A minibinder against a bacterial DUF4440 domain-containing protein

Let us begin with the surface the binder covers. On our target, a bacterial DUF4440 domain-containing protein, helices and strands form a hydrophobic patch, bordered by arginines and by loops with exposed backbone. Every structure and outcome we will discuss is predicted, and none comes from a measurement.

The target sequence is: MSNTIFQQACDEIHHVHDLIFKTFTVPGAEGQAALSELLTHFTPEFSMTGISGAVIDLAAVTAMFTRIQGQRQGAPIETAEYQCVSLTENTISVRYQETQHFAGSTTARRSLVILRREENGKWRWHYLHETPLSA

The starting binder, with 65 residues and three helices, is: QPLSPRAKELVAEFGINSGRFTPEQWEEHAKEMREVAKESPRMERIYRQFLRDYREGIAKWEAAQ

Co-folded model of the target and the binder:
């Protein structure tokens, strides 16, 4: 499979959601390593608008992940239905669906992420906007 | 007025992790959100929005059992 810019973005989104899951659920050294790697995937200016409509920054996200690392239960986040919404020289905006099947229940969000490519070729999360989906 | 550091953490976890909460985790999160809601009218409004989502989340979880 060719690694187009769009495919790279989709792989980045999938990978980061795997790191989020591991950070929440895996205690010990493995989970701490996942947290350390996860935090490298954000720009310093990262912010997000969550399903409540609140805007939160990287400092708050970092403090939250650090506090709860390895202390939550859940299932992996499935990501799918990727669509490139905008592509410029160093950014790509991707709309996608997050789905989780946990304890017999299904929840879903439709999210927009803005990824920025650093000079070293690494994609970092710059902005995330989440909209809850009804069943 | 800016949210306190703890309030920001709770809002961040709700925004990122709400679909992964068990009923017990929803309840634990609600208790902490209630405490930070006392900090300001702004945080109380966020808490009220959280409570609506919490009740809907629990109802969906129970219906799926």
């Amino acid at each position: 499979m060719s690694n187009t810019i769009f495919q790279q973005a989709c792989d980045e989104i999938h990978h980061v959601h795997d790191l989020i899951f591991k950070t929440f659920t895996v205690p010990g050294a493995e989970g701490q390593a996942a947290l350390s790697e996860l935090l490298t995937h954000f720009t310093p200016e990262f912010s997000m608008t969550g399903i409540s409509g609140a805007v939160i920054d990287l400092a708050a996200v970092t403090a939250m992940f650090t506090r709860i690392q390895g202390q939550r239960q859940g299932a992996p986040i499935e990501t799918a239905e990727y669509q490139c919404v905008s592509l410029t020289e160093n950014t790509i905006s991707v709309r996608y669906q997050e789905t989780q099947h946990f304890a017999g229940s299904t929840t879903a969000r439709r999210s927009l992420v803005i990824l920025r490519r650093e000079e070293n070729g690494k994609w970092r999360w710059h902005y995330l906007h989440e909209t809850p989906l009804s069943a | 007025q800016p949210l306190s550091p703890r309030a920001k953490e709770l809002v961040a976890e709700f925004g990122i992790n709400s679909g992964r909460f068990t009923p017990e985790q929803w309840e634990e999160h609600a208790k902490e959100m209630r405490e930070v809601a006392k900090e300001s009218p702004r945080m109380e409004r966020i808490y009220r929005q959280f409570l609506r989502d919490y009740r809907e989340g629990i109802a969906k979880w129970e219906a799926a059992q």

We follow a ranked series of candidates, each made from the running best and compared with it.

1. We open with R6D. Arg6, in the binder's first helix, lies against target Arg67, placing like charges close together. The substitution is computed to be strongly unfavorable, and we keep the starting design. No reliable bound arrangement emerges, so contacts cannot tell us why a seemingly complementary charge fares badly.

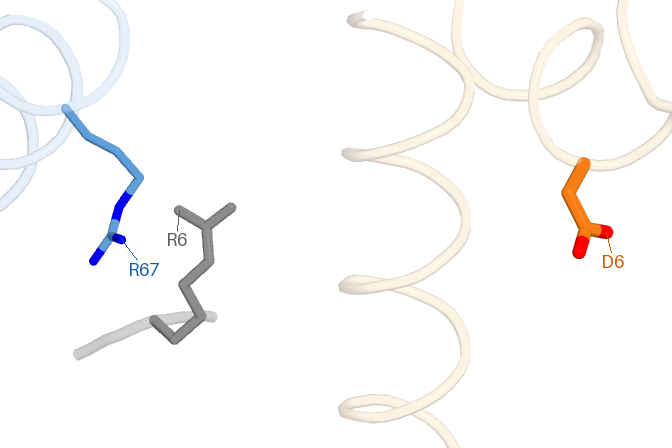
R6D is laid onto the earlier design's pose beside target Arg67, with the old side chain gray, the new one orange and the target's residues blue. Here and below, any dashes link polar atoms that lie close in one sampled model; the text follows the consensus of the predictions, so the two can differ.

2. G19K changes a binder loop glycine that only grazes target Gln100 and Thr107. This candidate is expected to be a much weaker binder, and it cannot be placed on the target with confidence. The loop may need glycine's flexibility or small size.

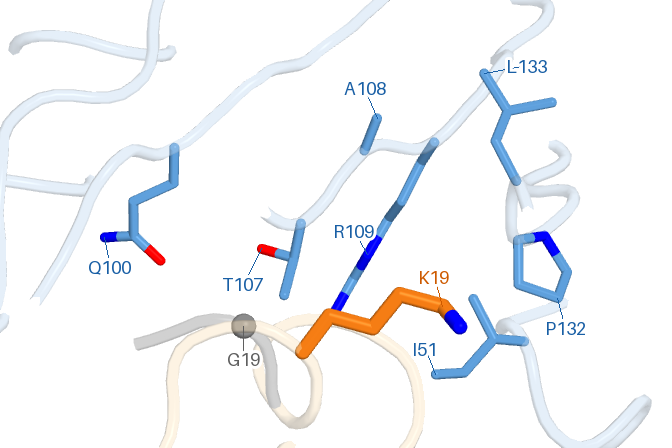
G19K is overlaid on the earlier pose, near target Gln100, Thr107 and Arg109.

3. Now consider G15D, in the first helix, where the backbone of Gly15 hydrogen-bonds to target Arg109. The result is a far better predicted binder and becomes the running best. Asp15 keeps that bond, rests against target Gly50 and Ser52, and hydrogen-bonds to the backbone of Ile51 and Ser52 and to the Ser52 side chain. Elsewhere, binder Arg20 trades packing on target Ile77 and Gln100 for bonds to the backbone of Gln73 and Ala75, while binder Ser18 loses its bond to target Arg109. The gain probably comes from a carboxylate fitting the donors of the Ser52 loop.

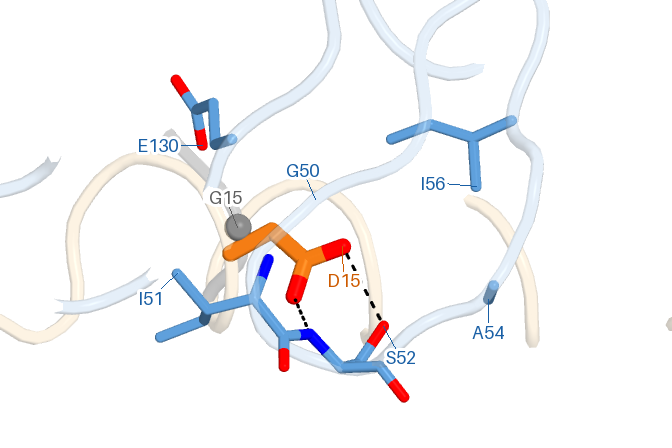
G15D is shown with target Gly50, Ile51 and Ser52.

4. With V11N, an amide replaces a first-helix valine that leans on target Ile56. This is computed to be highly unfavorable, leaving no trustworthy model of the complex. A polar group is plausibly a poor partner for that hydrophobic side chain.

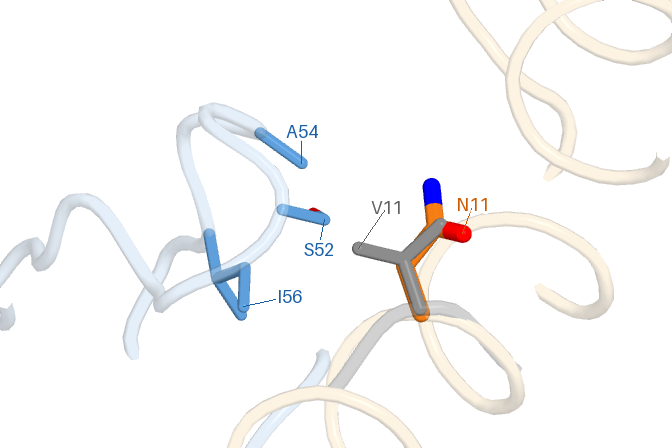
V11N appears beside target Ser52, Ala54 and Ile56.

5. Q25W takes us to the second helix, where Gln25 touches target Arg72. The candidate is a much poorer predicted binder. Tryptophan still touches Arg72, and binder Arg20 loses its bond to the backbone of target Ala75, although other contacts form. These shifts do not readily explain so large a drop.

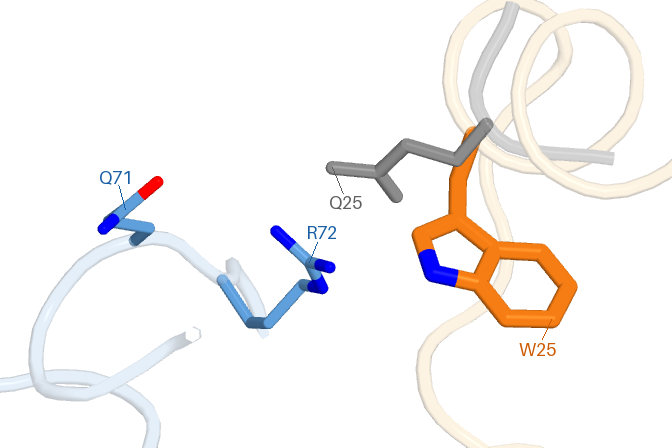
Q25W is shown next to target Gln71 and Arg72.

6. L10F/D15K alters the first helix at Leu10, which has no steady target contact, and at Asp15, which bonds to the target's Ser52 loop. We expect a far weaker binder, and no dependable pose is found. Lysine cannot accept hydrogen bonds through its side chain as aspartate does, but this pair alone cannot assign the blame.

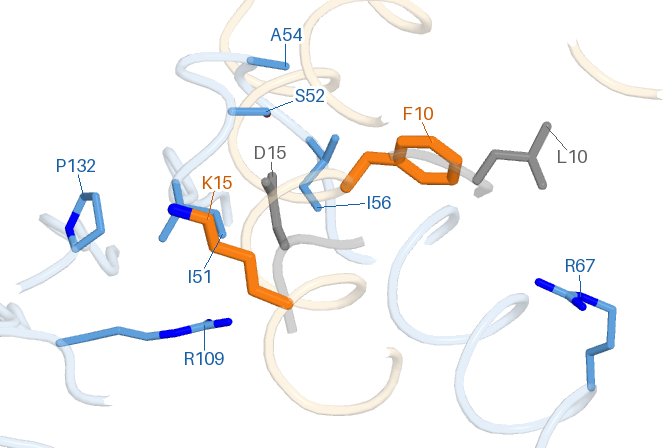
L10F/D15K is laid onto the earlier pose, with target Ile51, Ser52, Arg67 and Arg109.

7. I16V trims a first-helix residue nestled among target Phe24, Met48, Val61, Met64 and Phe65. The substitution is computed to be about neutral, and Ile16 stays. Valine loses Val61 and Phe65 but reaches the others, which may be enough to cover the patch.

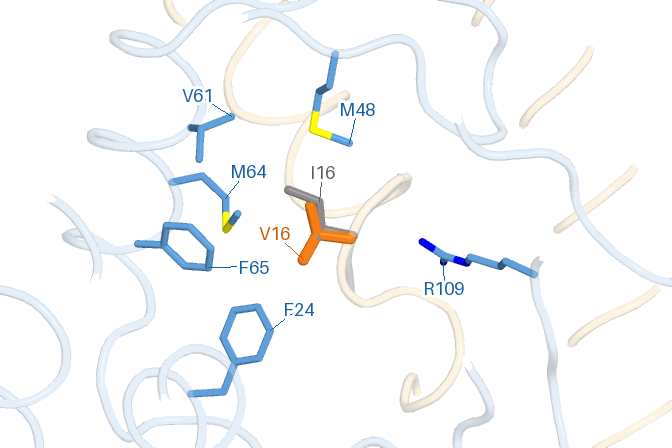
I16V sits among target Phe24, Met48, Val61, Met64 and Phe65.

8. Here is L10F alone, replacing the leucine that lacks a steady target partner. It gives a poorer predicted binder. Phe10 reaches target Arg67, but binder Phe14 leaves target Ile51, and binder Arg20 loses its bonds to the target backbone. The added bulk may unsettle more useful contacts. Since the drop is smaller than in candidate 6, D15K probably did additional harm there.

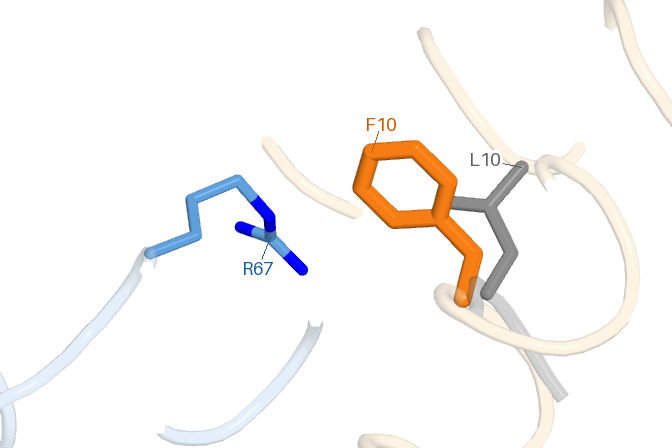
L10F is shown with target Arg67.

9. A64I enlarges an alanine at the end of the third helix that touches target Gly104. This is computed to be unfavorable. Isoleucine adds contact with target Ala103, while binder Arg20 exchanges its bonds to the target backbone for packing on Phe24 and Ile77. That exchange may cost more than the new contact returns.

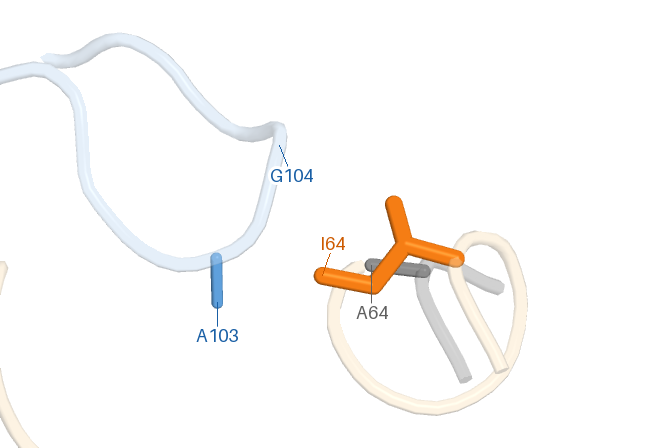
A64I appears beside target Ala103 and Gly104.

10. K8F replaces a first-helix lysine that forms a salt bridge with target Asp57 and rests on Ala60. The candidate is expected to be a much weaker binder, and its placement is uncertain. Phenylalanine cannot supply the charge pairing, which is a likely reason.

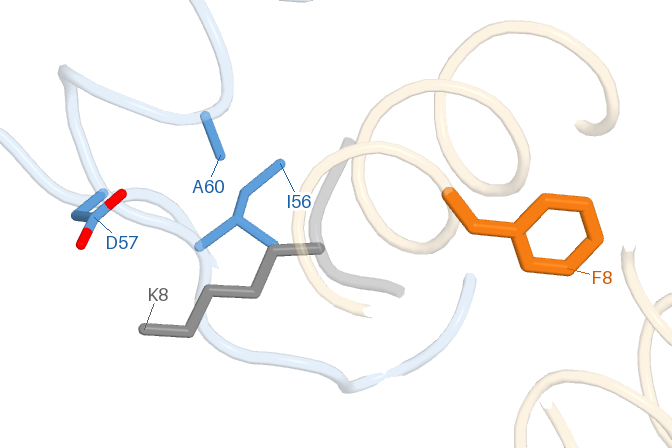
K8F is overlaid on the earlier pose, near target Ile56, Asp57 and Ala60.

11. F14Y adds a hydroxyl to a first-helix ring lying against target Ile51 and Ser52. This is a better predicted binder, and we carry it forward as the running best. Tyr14 has the same partners, so contacts do not explain the gain. Perhaps a more polar ring suits this edge of the interface.

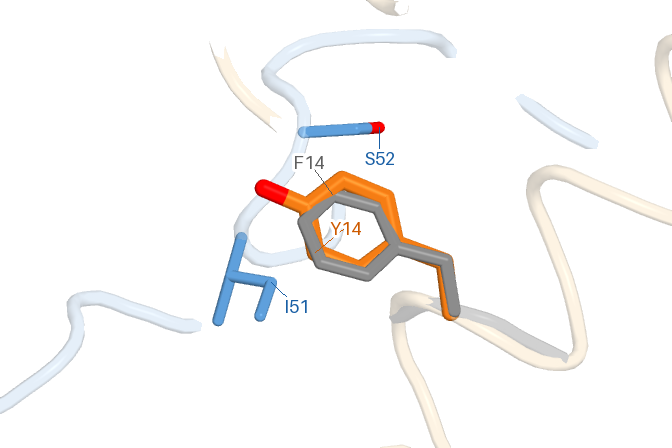
F14Y is shown against target Ile51 and Ser52.

12. In E13F/D15Q, we replace first-helix Glu13, which touches target Met64 and Ile68 and pairs with Arg72, along with Asp15 at the target's Ser52 loop. The combination is computed to be unfavorable. Phe13 touches the same residues without the salt bridge. Gln15 still bonds to target Ser52 but swaps the backbone of Ile51 for that of Ala54, and binder Tyr14 loses target Ile51. Either the missing bridge or the altered loop fit could be responsible.

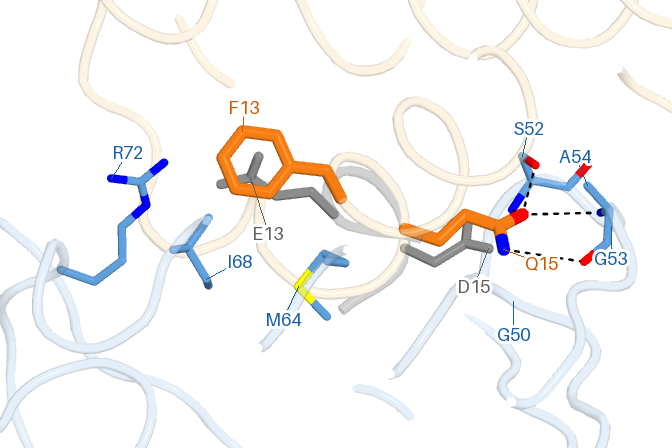
E13F/D15Q is shown with target Ser52, Ala54, Met64, Ile68 and Arg72.

13. E13I/N17S replaces that same glutamate together with Asn17, a first-helix residue touching target Phe24. The candidate is expected to be a stronger binder and becomes the running best. Ile13 lies against target Met64, Arg67 and Ile68, while Ser17 keeps Phe24 and hydrogen-bonds to target Arg72. Binder Arg20 and Phe21 also close around that arginine, though some first-helix packing is lost, including Val11 on target Ile56. Isoleucine may suit the hydrophobic surface while serine gives Arg72 a new partner, but we cannot credit either alone.

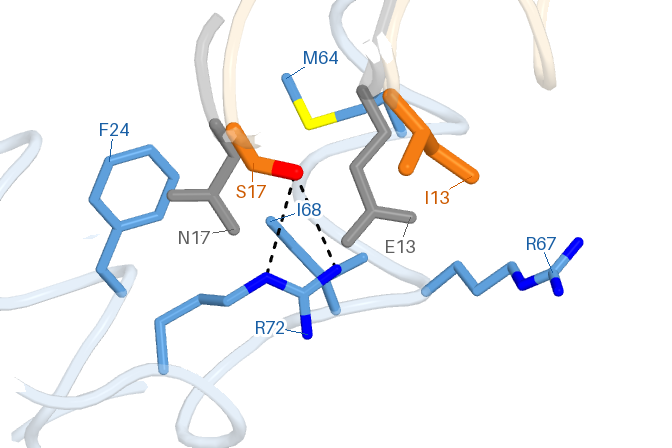
E13I/N17S appears with target Phe24, Met64, Arg67, Ile68 and Arg72.

14. For L10F/S18P, binder Leu10 now just brushes target Arg67, and Ser18, in the binder's loop, has only marginal contact with target Ile51 and Arg109. We get a much poorer predicted binder. Neither new residue gains a firm contact, and binder Gln49 loses its bond to the backbone of target Ile51. Proline may strain the loop, although L10F was unfavorable earlier and may contribute.

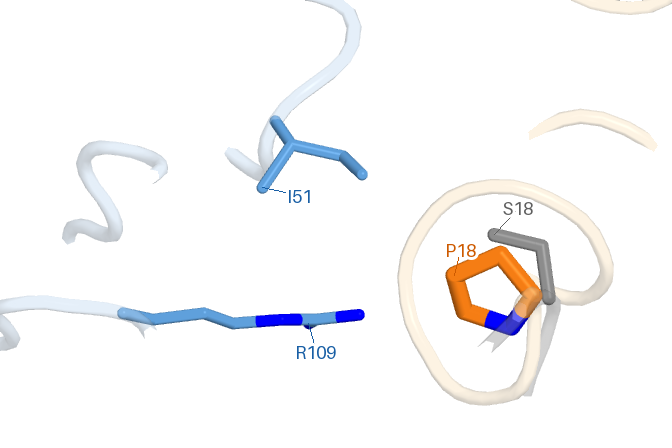
S18P is shown near target Ile51 and Arg109.

15. I13A/R20M changes Ile13, seated on target Met64, Arg67 and Ile68, and the binder's loop residue Arg20. That arginine touches target Phe24, Arg72 and Phe102, and bonds to Gln100 and the backbone of Gln73 and Ala75. The pair is computed to be unfavorable. Ala13 retains only Met64, and Met20 meets target Phe21, Phe24, Arg72 and Gln100 without hydrogen bonding. Lost packing and lost bonds are both plausible causes.

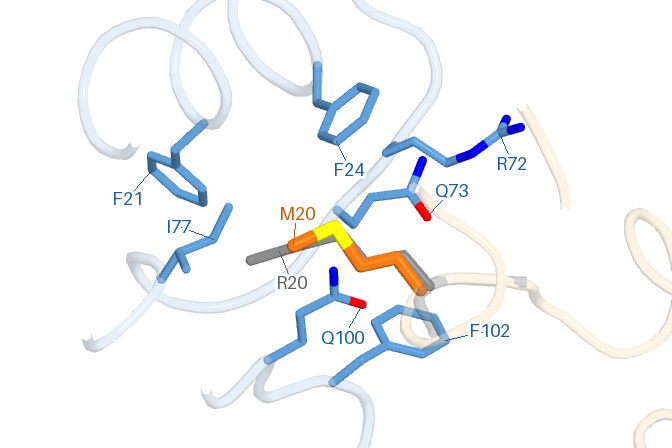
R20M is shown among target Phe21, Phe24, Arg72, Gln73 and Gln100.

16. E27D shortens a second-helix glutamate that makes no lasting contact with the target. Predicted binding is essentially unchanged, and the running best stands. Aspartate also stays clear and keeps the charge, which probably explains the indifference.

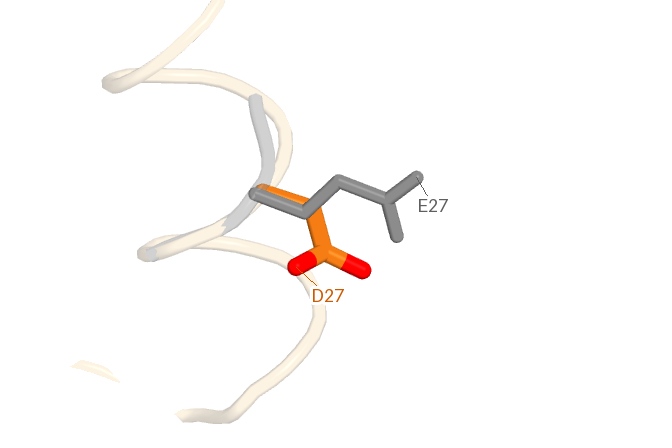
E27D is shown with no target residue close enough to draw.

17. S17K/E32A replaces Ser17, which touches target Phe24 and bonds to Arg72, and second-helix Glu32, which forms a salt bridge with target Arg67. This candidate is expected to be a far weaker binder. Lys17 meets target Phe24 and Ile68 but loses the hydrogen bond, and Ala32 has no steady contact. Both substitutions remove an arginine's partner and make the binder more positive, so either could account for the drop.

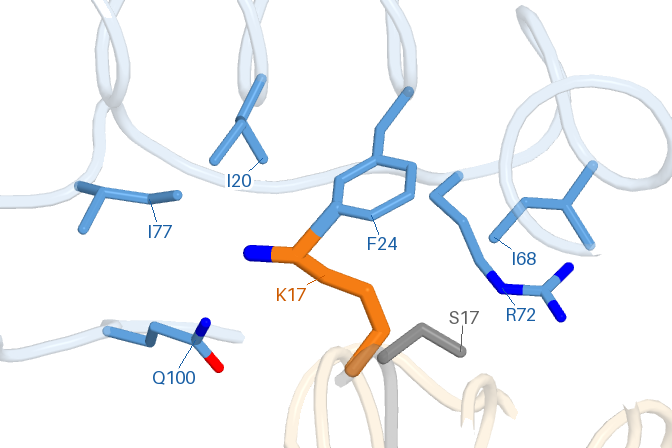
S17K appears with target Phe24, Ile68 and Arg72.

The overall best is candidate 13, which carries E13I/F14Y/G15D/N17S. It is a far better predicted binder than the start, with a confidently modelled interface.

Its sequence is: QPLSPRAKELVAIYDISSGRFTPEQWEEHAKEMREVAKESPRMERIYRQFLRDYREGIAKWEAAQ

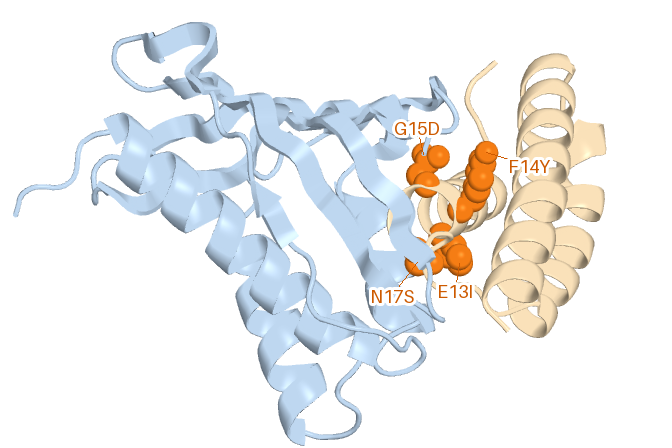
The whole final complex shows the target in pale blue and the binder in pale orange, with side chains that differ from the start as orange spheres.

So what does this target want? The predictions favor a first helix that carries most of the interface. The clearest preference is for aspartate at binder position 15, bonding to the target's Ile51 and Ser52, with tyrosine beside it at 14. Binder position 16 suits a branched hydrophobic side chain, isoleucine or valine, against target Phe24, Met48 and Met64. Binder Ile13 and Ser17 are favored as a pair, and Lys8, opposite target Asp57, is worth keeping. So, probably, are binder Arg20 and Glu32, though each was changed only alongside another residue.

On the binder, the predictions argue against aspartate at 6, asparagine at 11, lysine in place of Gly19, and extra bulk at 10, 25 or 64. With less certainty about individual blame, they also disfavor lysine at 15 or 17 and proline at 18. Overall, they favor covering the hydrophobic patch while giving the surrounding loops and arginines well-placed polar partners.